# An antibody Fv against ribosomal protein S5

The surface this antibody covers on ribosomal protein S5 from *Vandammella animalimorsus* combines several strands, a short stretch of helix and the neighbouring loops. It offers exposed backbone, hydrophobic patches and polar side chains.

Target sequence: MGVTTIVQCKGRSYVTNSVGGQRARSTISACMAAARLGKKLLHKDFAGVQRIFDLDLPEHATRWEILSKGGAT

Starting Fv: VH: QVQLVQSGAEVKKPGASVKLSCKASGYTFRYDTIHWVRQAPGQSLEWLGWINSYNGKTQYSQKFQDRVTITRDTSARTSYMELSSLRSGDTAVYFCARFSLLGNIEALDYWGKGTLVTVSS VL: DIQMTQSPDSLAVSLGERATINCKSSQSLSLGGGRSSYLAWYQQKPGQPPKVLIYWGSIRASGVPDRFSASGSGTDFTLTISSLQAADVAVYYCHQYYSPRWTFGQGTKVEIK

The predicted pose of the binder on its target:
Amino acid sequence: MGVTTIVQCKGRSYVTNSVGGQRARSTISACMAAARLGKKLLHKDFAGVQRIFDLDLPEHATRWEILSKGGAT
Amino acid sequence: QVQLVQSGAEVKKPGASVKLSCKASGYTFRYDTIHWVRQAPGQSLEWLGWINSYNGKTQYSQKFQDRVTITRDTSARTSYMELSSLRSGDTAVYFCARFSLLGNIEALDYWGKGTLVTVSS
Amino acid sequence: DIQMTQSPDSLAVSLGERATINCKSSQSLSLGGGRSSYLAWYQQKPGQPPKVLIYWGSIRASGVPDRFSASGSGTDFTLTISSLQAADVAVYYCHQYYSPRWTFGQGTKVEIK
Repeated sequence: MGVTTIVQCKGRSYVTNSVGGQRARSTISACMAAARLGKKLLHKDFAGVQRIFDLDLPEHATRWEILSKGGAT
Repeated sequence: QVQLVQSGAEVKKPGASVKLSCKASGYTFRYDTIHWVRQAPGQSLEWLGWINSYNGKTQYSQKFQDRVTITRDTSARTSYMELSSLRSGDTAVYFCARFSLLGNIEALDYWGKGTLVTVSS
Repeated sequence: DIQMTQSPDSLAVSLGERATINCKSSQSLSLGGGRSSYLAWYQQKPGQPPKVLIYWGSIRASGVPDRFSASGSGTDFTLTISSLQAADVAVYYCHQYYSPRWTFGQGTKVEIK
């Protein structure tokens, strides 16, 4: 199972919060920032990112699940 | 190469159900969502819903949520879409399409050829 | 649900001329301050499934000719074909993936004048 991250738009960049001592950013999209963080955390086990819709997010923020190649099933 | 192979055409009577399949090949069927989109003859595209290939979570369009069910079989690399209580207005080509979760693109980048469903009395 | 409205419903453009298609959403598709929008453009030729042209509002998908470009933010978006080719005769759809429930525009048919 993946962990979650919040991506905020800060200036002209999308920047993740710190997760497991890691951060990531993208000038292109929040999705790409979250994916870059996922690759830093999980390396070969990185399986993707999927947006989580959350009403309690700060303005200009999105929440993402970082998916892993877990032992599901 | 990525392919989505859809099941063959169906003819149904009003009130019946139809279950369509979409088999993925050429990539790992765990790192995407599979979307179902239909198009009635001469009409625009209409999104029905998606399923996450890995965890099976779904999201449905408001219009179809009471009649559509999307499932997947990870070992068969296949998504299924079932539409119940069919009516003549459900006559359409039903497409499946892939949405990669790997973060380099956010779009429906590969589409099946579509399955024609005809509902007639 | 977010409504997507395209204009015009159809247009005829001479070969080599510019074609412009507009798309309007009922809600903003942008994160404030951010450059990307949760909007994509698709091309559909007769008898074929749709093909993605643009995503994140302005990024061309792999293999799409650079005569296709897209711009816009908030609720107003534009797809431009800078020099229409015969192969560009198709129906074009905008599509939002900002909300949990996705919607398409009604389509714009592009023909050669």

All structures and binding changes here come from a computational model, and none is measured. Numbering runs sequentially along each chain, without an antibody scheme.

Initially, the heavy chain covers the target's Ala47 to Gln50 strand and reaches its helix at Cys31. The light chain covers target Tyr14, Ile28 to Met32, Arg51, Phe53, His60 and Thr62. Each variant is built on the running best and compared with it, beginning with the starting Fv.

## Heavy-chain L101K + light-chain R35Y

This variant is predicted to bind far worse. Heavy-chain Leu101 normally rests against target Val49 and Gln50, pairing backbones with Val49, while light-chain Arg35 hydrogen-bonds through its backbone to target Tyr14. Tyrosine removes a like charge near target Arg12, but lysine may suit the hydrophobic strand site poorly. No reliable pose emerges to test either idea.

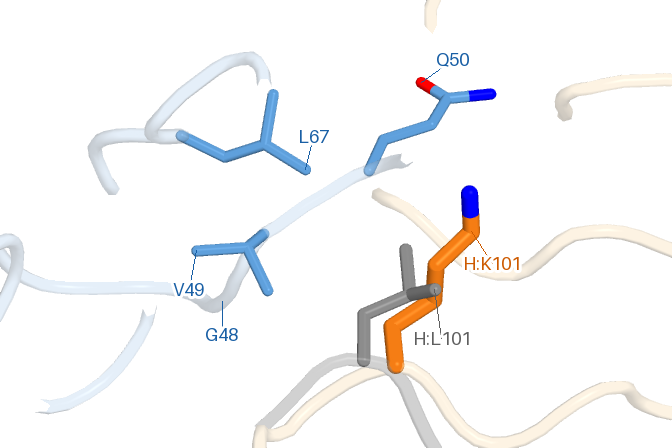
Heavy-chain L101K beside target Val49, Gln50 and Leu67, with the old side chain gray, the new one orange and target residues blue. Only one of the repeated predictions is pictured each time, with dashes for its possible hydrogen bonds; the discussion ignores those that don't recur across predictions.

## Heavy-chain N52Y + G103L

The modelled interface deteriorates sharply. Heavy-chain Asn52 hydrogen-bonds to target Gln50, and Gly103 grazes the target helix. Both replacements are bulkier and may crowd these sites, though their placement is uncertain.

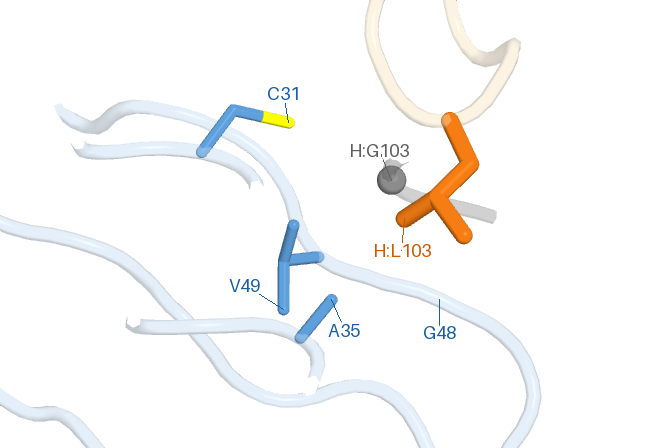
Heavy-chain G103L near target Cys31, Ala35 and Val49.

## Heavy-chain L101V + light-chain R35Y + Y98L

A much weaker binder is expected. Valine shortens heavy-chain Leu101's reach, while light-chain Arg35 and Tyr98 sit where the backbone bonds to target Tyr14 and Arg51, respectively. Without a dependable pose, the cause stays open.

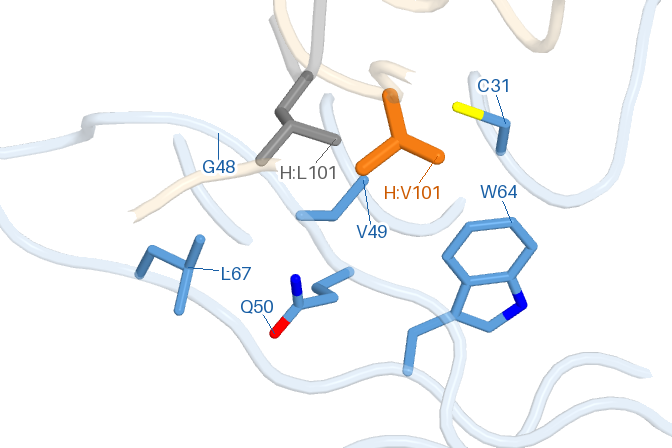
Heavy-chain L101V among target Val49, Gln50, Trp64 and Leu67.

## Heavy-chain N55R + light-chain S36Y

The predicted effect is strongly negative. Heavy-chain Asn55 only brushes target Gln50, whereas light-chain Ser36 hydrogen-bonds to target Tyr14 and the Ile28 backbone. A ring may not fit that polar niche, but the model cannot place the complex convincingly.

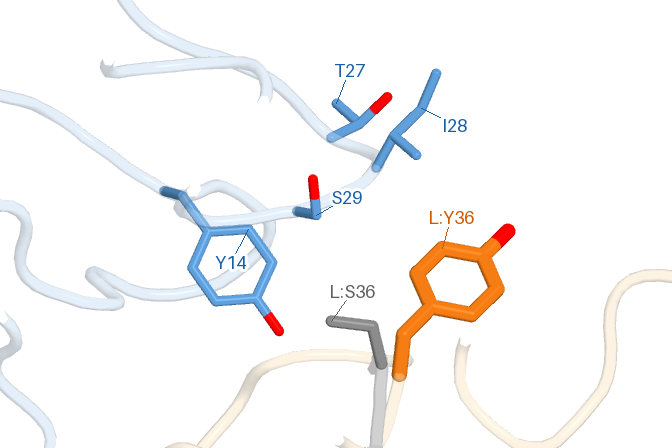
Light-chain S36Y near target Tyr14, Ile28 and Ser29.

## Light-chain S36N + P100G

This is a far poorer predicted binder, with no settled pose. Asparagine changes the geometry available for light-chain Ser36's hydrogen bonds. Glycine removes the proline ring lying against target Phe53 and may loosen the loop.

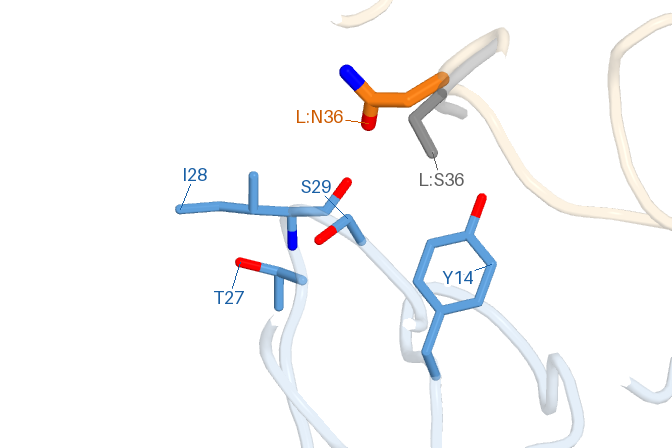
Light-chain S36N beside target Tyr14, Ile28 and Ser29.

## Light-chain L31F + S36D

Predicted binding falls steeply, and the docking is uncertain. Phenylalanine adds bulk where light-chain Leu31 meets target Thr62. Aspartate, unlike serine, cannot normally donate a side-chain hydrogen bond to a backbone carbonyl, which could matter beside target Ile28.

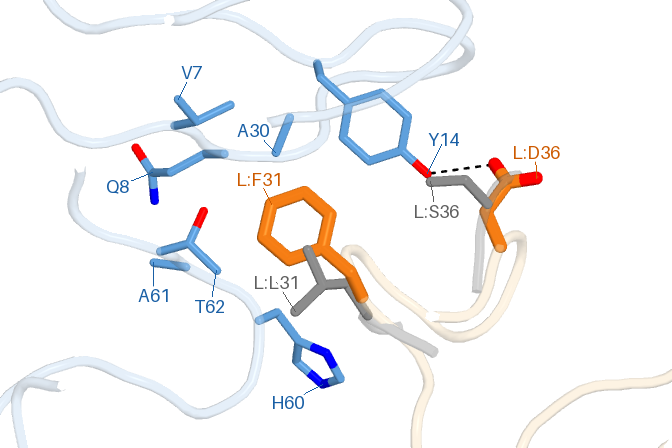
Light-chain L31F + S36D with target Tyr14, Ala30, His60 and Thr62.

## Heavy-chain L101G + G103D

The variant is expected to be much weaker. Glycine strips away the side chain covering target Val49 and Gln50, and aspartate brings charge toward the largely nonpolar Cys31, Met32 and Ala35. Both are plausible costs, though no trustworthy pose confirms them.

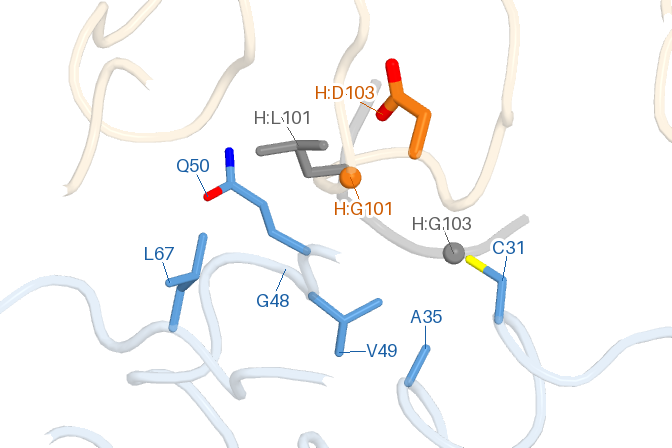
Heavy-chain L101G + G103D near target Cys31, Ala35, Val49 and Gln50.

## Light-chain L31R + Y98F

Here the modelled interface deteriorates greatly. Arginine puts charge where leucine touched target Thr62. Phenylalanine could in principle retain light-chain Tyr98's backbone bond to target Arg51, making arginine the likelier culprit, but the pose is unresolved.

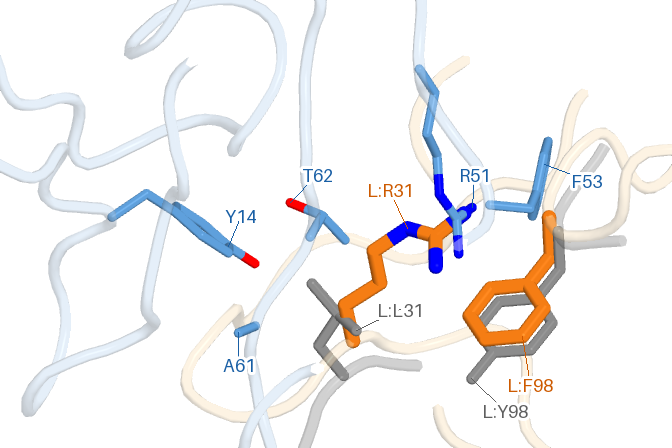
Light-chain L31R + Y98F, laid onto the earlier design's pose, with target Tyr14, Arg51 and Thr62.

## Heavy-chain Y31F + L101M + light-chain G33D

This combination is predicted to bind worse. Heavy-chain Phe31 keeps the contacts with target Ala47 and Lys69, and Met101 preserves the Val49 backbone pairing while reaching Gly48 and Leu67. Light-chain Asp33, like glycine, hardly meets the target.

New hydrogen bonds appear elsewhere, but light-chain Ser36 loses backbone-mediated bonds with target Tyr14 and Ile28, and light-chain Trp56 leaves target Met32. Those losses may outweigh the gains.

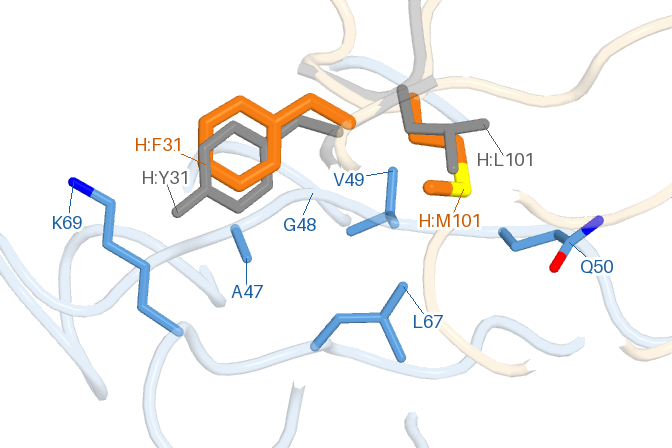
Heavy-chain L101M + Y31F against target Ala47, Val49, Leu67 and Lys69.

## Heavy-chain R30M + Y54M + light-chain S36Q

The modelled interface improves, and this becomes the running best. Light-chain Gln36 keeps the backbone bond to target Tyr14. It gives up serine's other bonds, instead lying against target Ser29 and hydrogen-bonding to the Ala30 backbone.

Heavy-chain position 30 makes no lasting contact either way, and Met54 trades tyrosine's contact with target Ala72 for a faint one with Ala47. Glutamine's reach is thus the likeliest explanation, although it is not isolated.

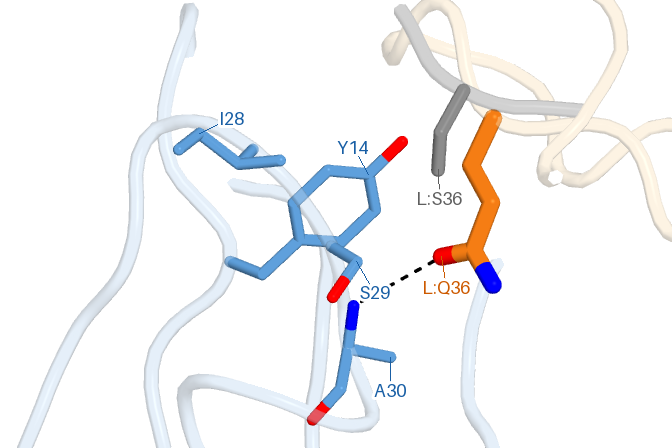
Light-chain S36Q with target Tyr14, Ile28, Ser29 and Ala30.

## Heavy-chain G103D + light-chain L31V

The result is a much poorer predicted binder. Heavy-chain Asp103 loses glycine's light touch on the helix, and the shorter light-chain Val31 only skims target Thr62. Light-chain Gln36 also loses its backbone bond to target Tyr14, and gains elsewhere apparently fail to compensate.

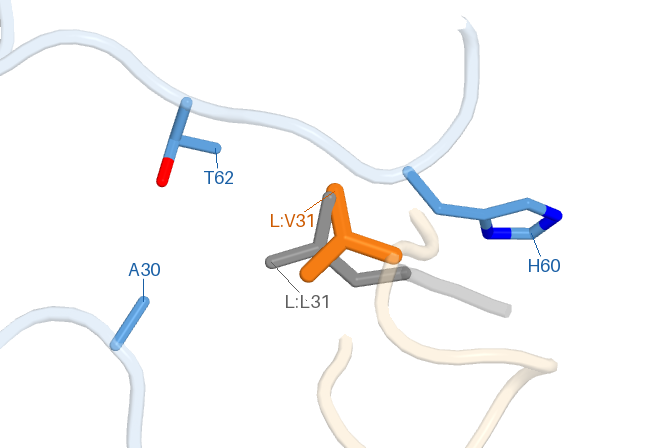
Light-chain L31V near target Ala30, His60 and Thr62.

## Heavy-chain W50L + G103M

These swaps have a large negative predicted effect and yield no credible pose. Leucine removes the broad ring against target Gln50, while methionine may crowd the helix that glycine approaches.

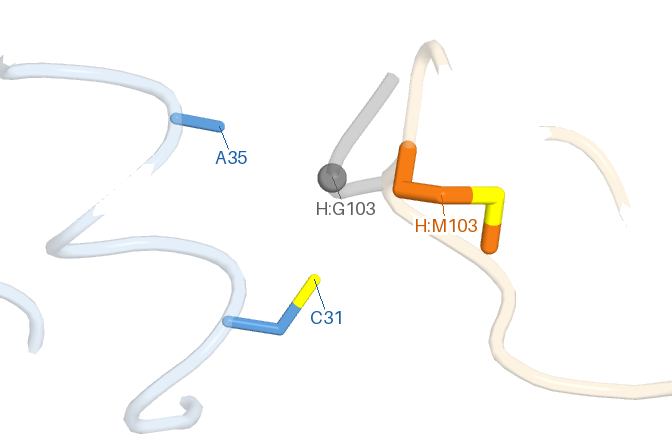
Heavy-chain G103M beside target Cys31 and Ala35.

## Light-chain L31F + Y38D + Y98E

This variant is expected to bind far more weakly. Acids might seem attractive beside target Arg51, but they replace tyrosines that contact it and may repel each other. Phenylalanine also enlarges the side chain facing target Thr62. The new arrangement is too uncertain to separate these effects.

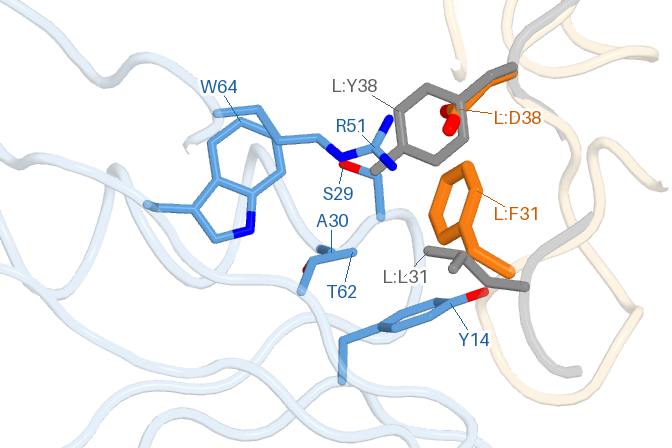
Light-chain L31F + Y38D, laid onto the earlier design's pose, with target Tyr14, Ala30, Arg51 and Thr62.

## Heavy-chain F99E + light-chain Q36N

The modelled interface deteriorates markedly. Light-chain Asn36, a methylene shorter than glutamine, bonds to the target Ile28 backbone but loses the Tyr14, Ser29 and Ala30 interactions. Light-chain Tyr38 also leaves target Arg51, while the heavy chain gains contacts at Ala47 and Gln50. Heavy-chain position 99 stays off the target, though a charge there could disturb the Fv itself.

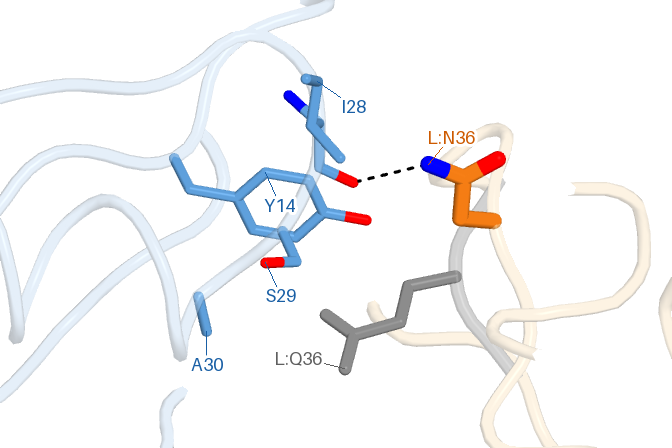
Light-chain Q36N beside target Tyr14, Ile28, Ser29 and Ala30.

## Heavy-chain M54Y + light-chain S58Y

A stronger binder is expected, and both swaps join the running best. Restoring heavy-chain Tyr54 recovers the contact with target Ala72. Light-chain Tyr58 hydrogen-bonds to the target Ile28 backbone, across a gap that serine did not span. Together they appear to outweigh a lost salt bridge between heavy-chain Lys57 and target Glu65.

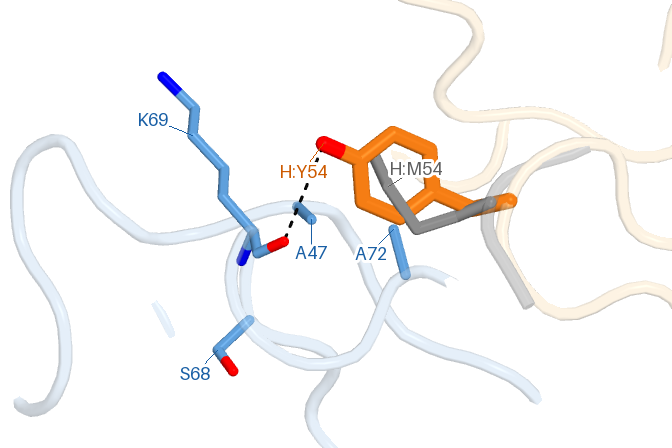
Heavy-chain M54Y with target Ala47, Lys69 and Ala72.

## Light-chain G34P + R35Y

The pair is predicted to bind far worse. Pro34 loses glycine's slight contacts around target Gly11, and Tyr35 loses arginine's backbone bond to target Tyr14. Light-chain Gln36 and Tyr58 also lose bonds to target Tyr14 and Ile28, respectively. Proline's rigidity may reshape the loop, although tyrosine could contribute.

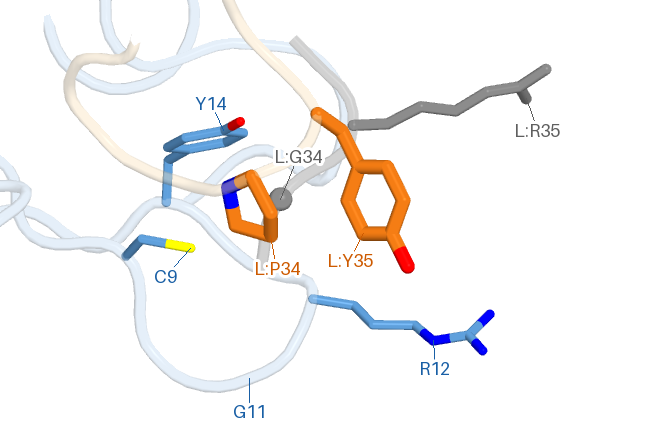
Light-chain R35Y + G34P near target Cys9, Gly11, Arg12 and Tyr14.

## Light-chain Y38W + Y98N

The predicted effect is positive, so both swaps are carried forward. Trp38's larger ring keeps the contact with target Arg51 and extends to Ala30 and Thr62. Asn98 replaces tyrosine's packing and backbone bond with a side-chain hydrogen bond to Arg51.

Light-chain Leu31 also gains contacts with target Tyr14, Ala61 and Thr62. The smaller asparagine may make room for tryptophan, so the swaps could depend on each other.

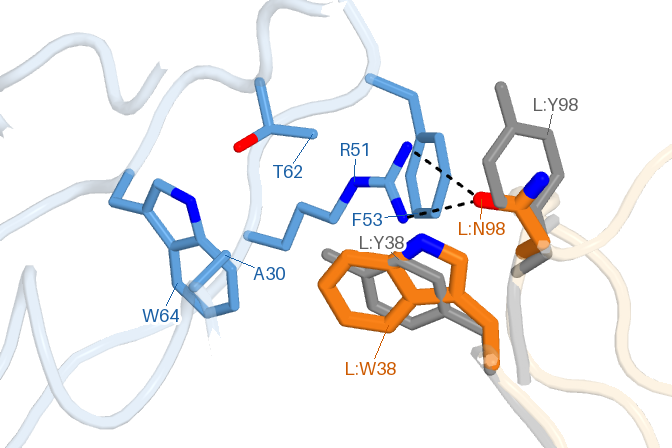
Light-chain Y38W + Y98N around target Ala30, Arg51, Phe53 and Thr62.

## Heavy-chain Y31F + light-chain P100A

Predicted binding is essentially unchanged, and the running best stays. Heavy-chain Phe31 still meets target Ala47 and Lys69, light-chain Ala100 still touches target Phe53, and heavy-chain Tyr54 gains a bond to the Lys69 backbone. Neither the hydroxyl nor the proline ring appears essential.

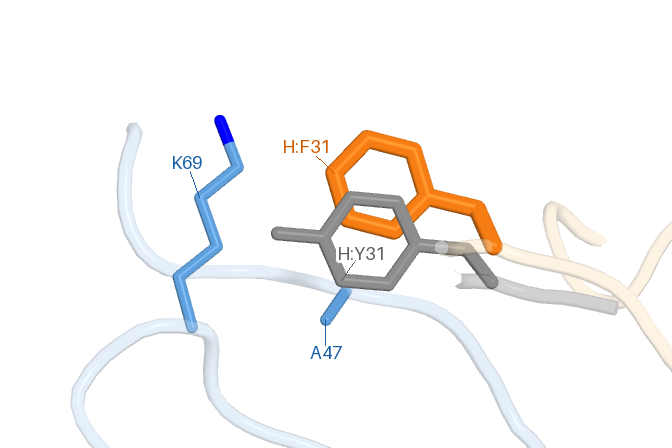
Heavy-chain Y31F against target Ala47 and Lys69.

## The final design

The overall best carries heavy-chain R30M and light-chain S36Q + Y38W + S58Y + Y98N. It has a confidently modelled interface and is predicted to bind far better than the starting Fv.

Final Fv: VH: QVQLVQSGAEVKKPGASVKLSCKASGYTFMYDTIHWVRQAPGQSLEWLGWINSYNGKTQYSQKFQDRVTITRDTSARTSYMELSSLRSGDTAVYFCARFSLLGNIEALDYWGKGTLVTVSS VL: DIQMTQSPDSLAVSLGERATINCKSSQSLSLGGGRQSWLAWYQQKPGQPPKVLIYWGYIRASGVPDRFSASGSGTDFTLTISSLQAADVAVYYCHQYNSPRWTFGQGTKVEIK

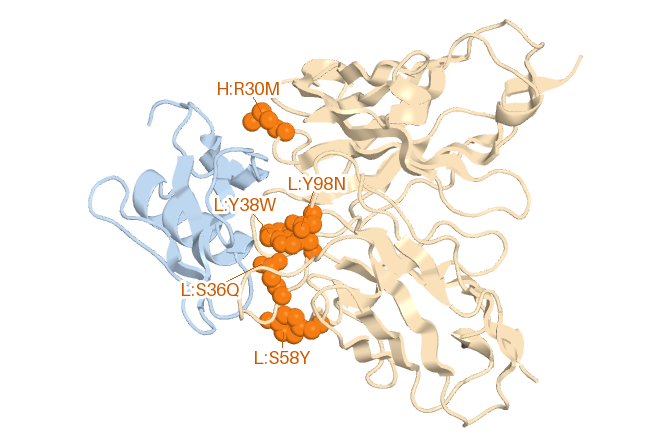
The final complex, with the target pale blue, the binder pale orange and side chains that differ from the start as orange spheres.

## What this target wants

On the light chain, the predictions favor a loop whose backbone bonds to target Tyr14 and His60, with leucine at 31 and a long, neutral glutamine at 36 reaching target Ala30. They favor Trp38 with Asn98 around target Arg51, Trp56 over target Ile28 to Met32, and Tyr58 reaching the Ile28 backbone.

On the heavy chain, they favor Leu101 pairing with target Val49, Trp50 and Asn52 at target Gln50, an aromatic ring at 31, and glycine at 103 beside the helix.

Predicted binding suffers in variants with bulk or charge at heavy-chain 103, acids around target Arg51, or a disrupted light-chain backbone at target Tyr14. Because the swaps come in groups, these preferences remain inferences.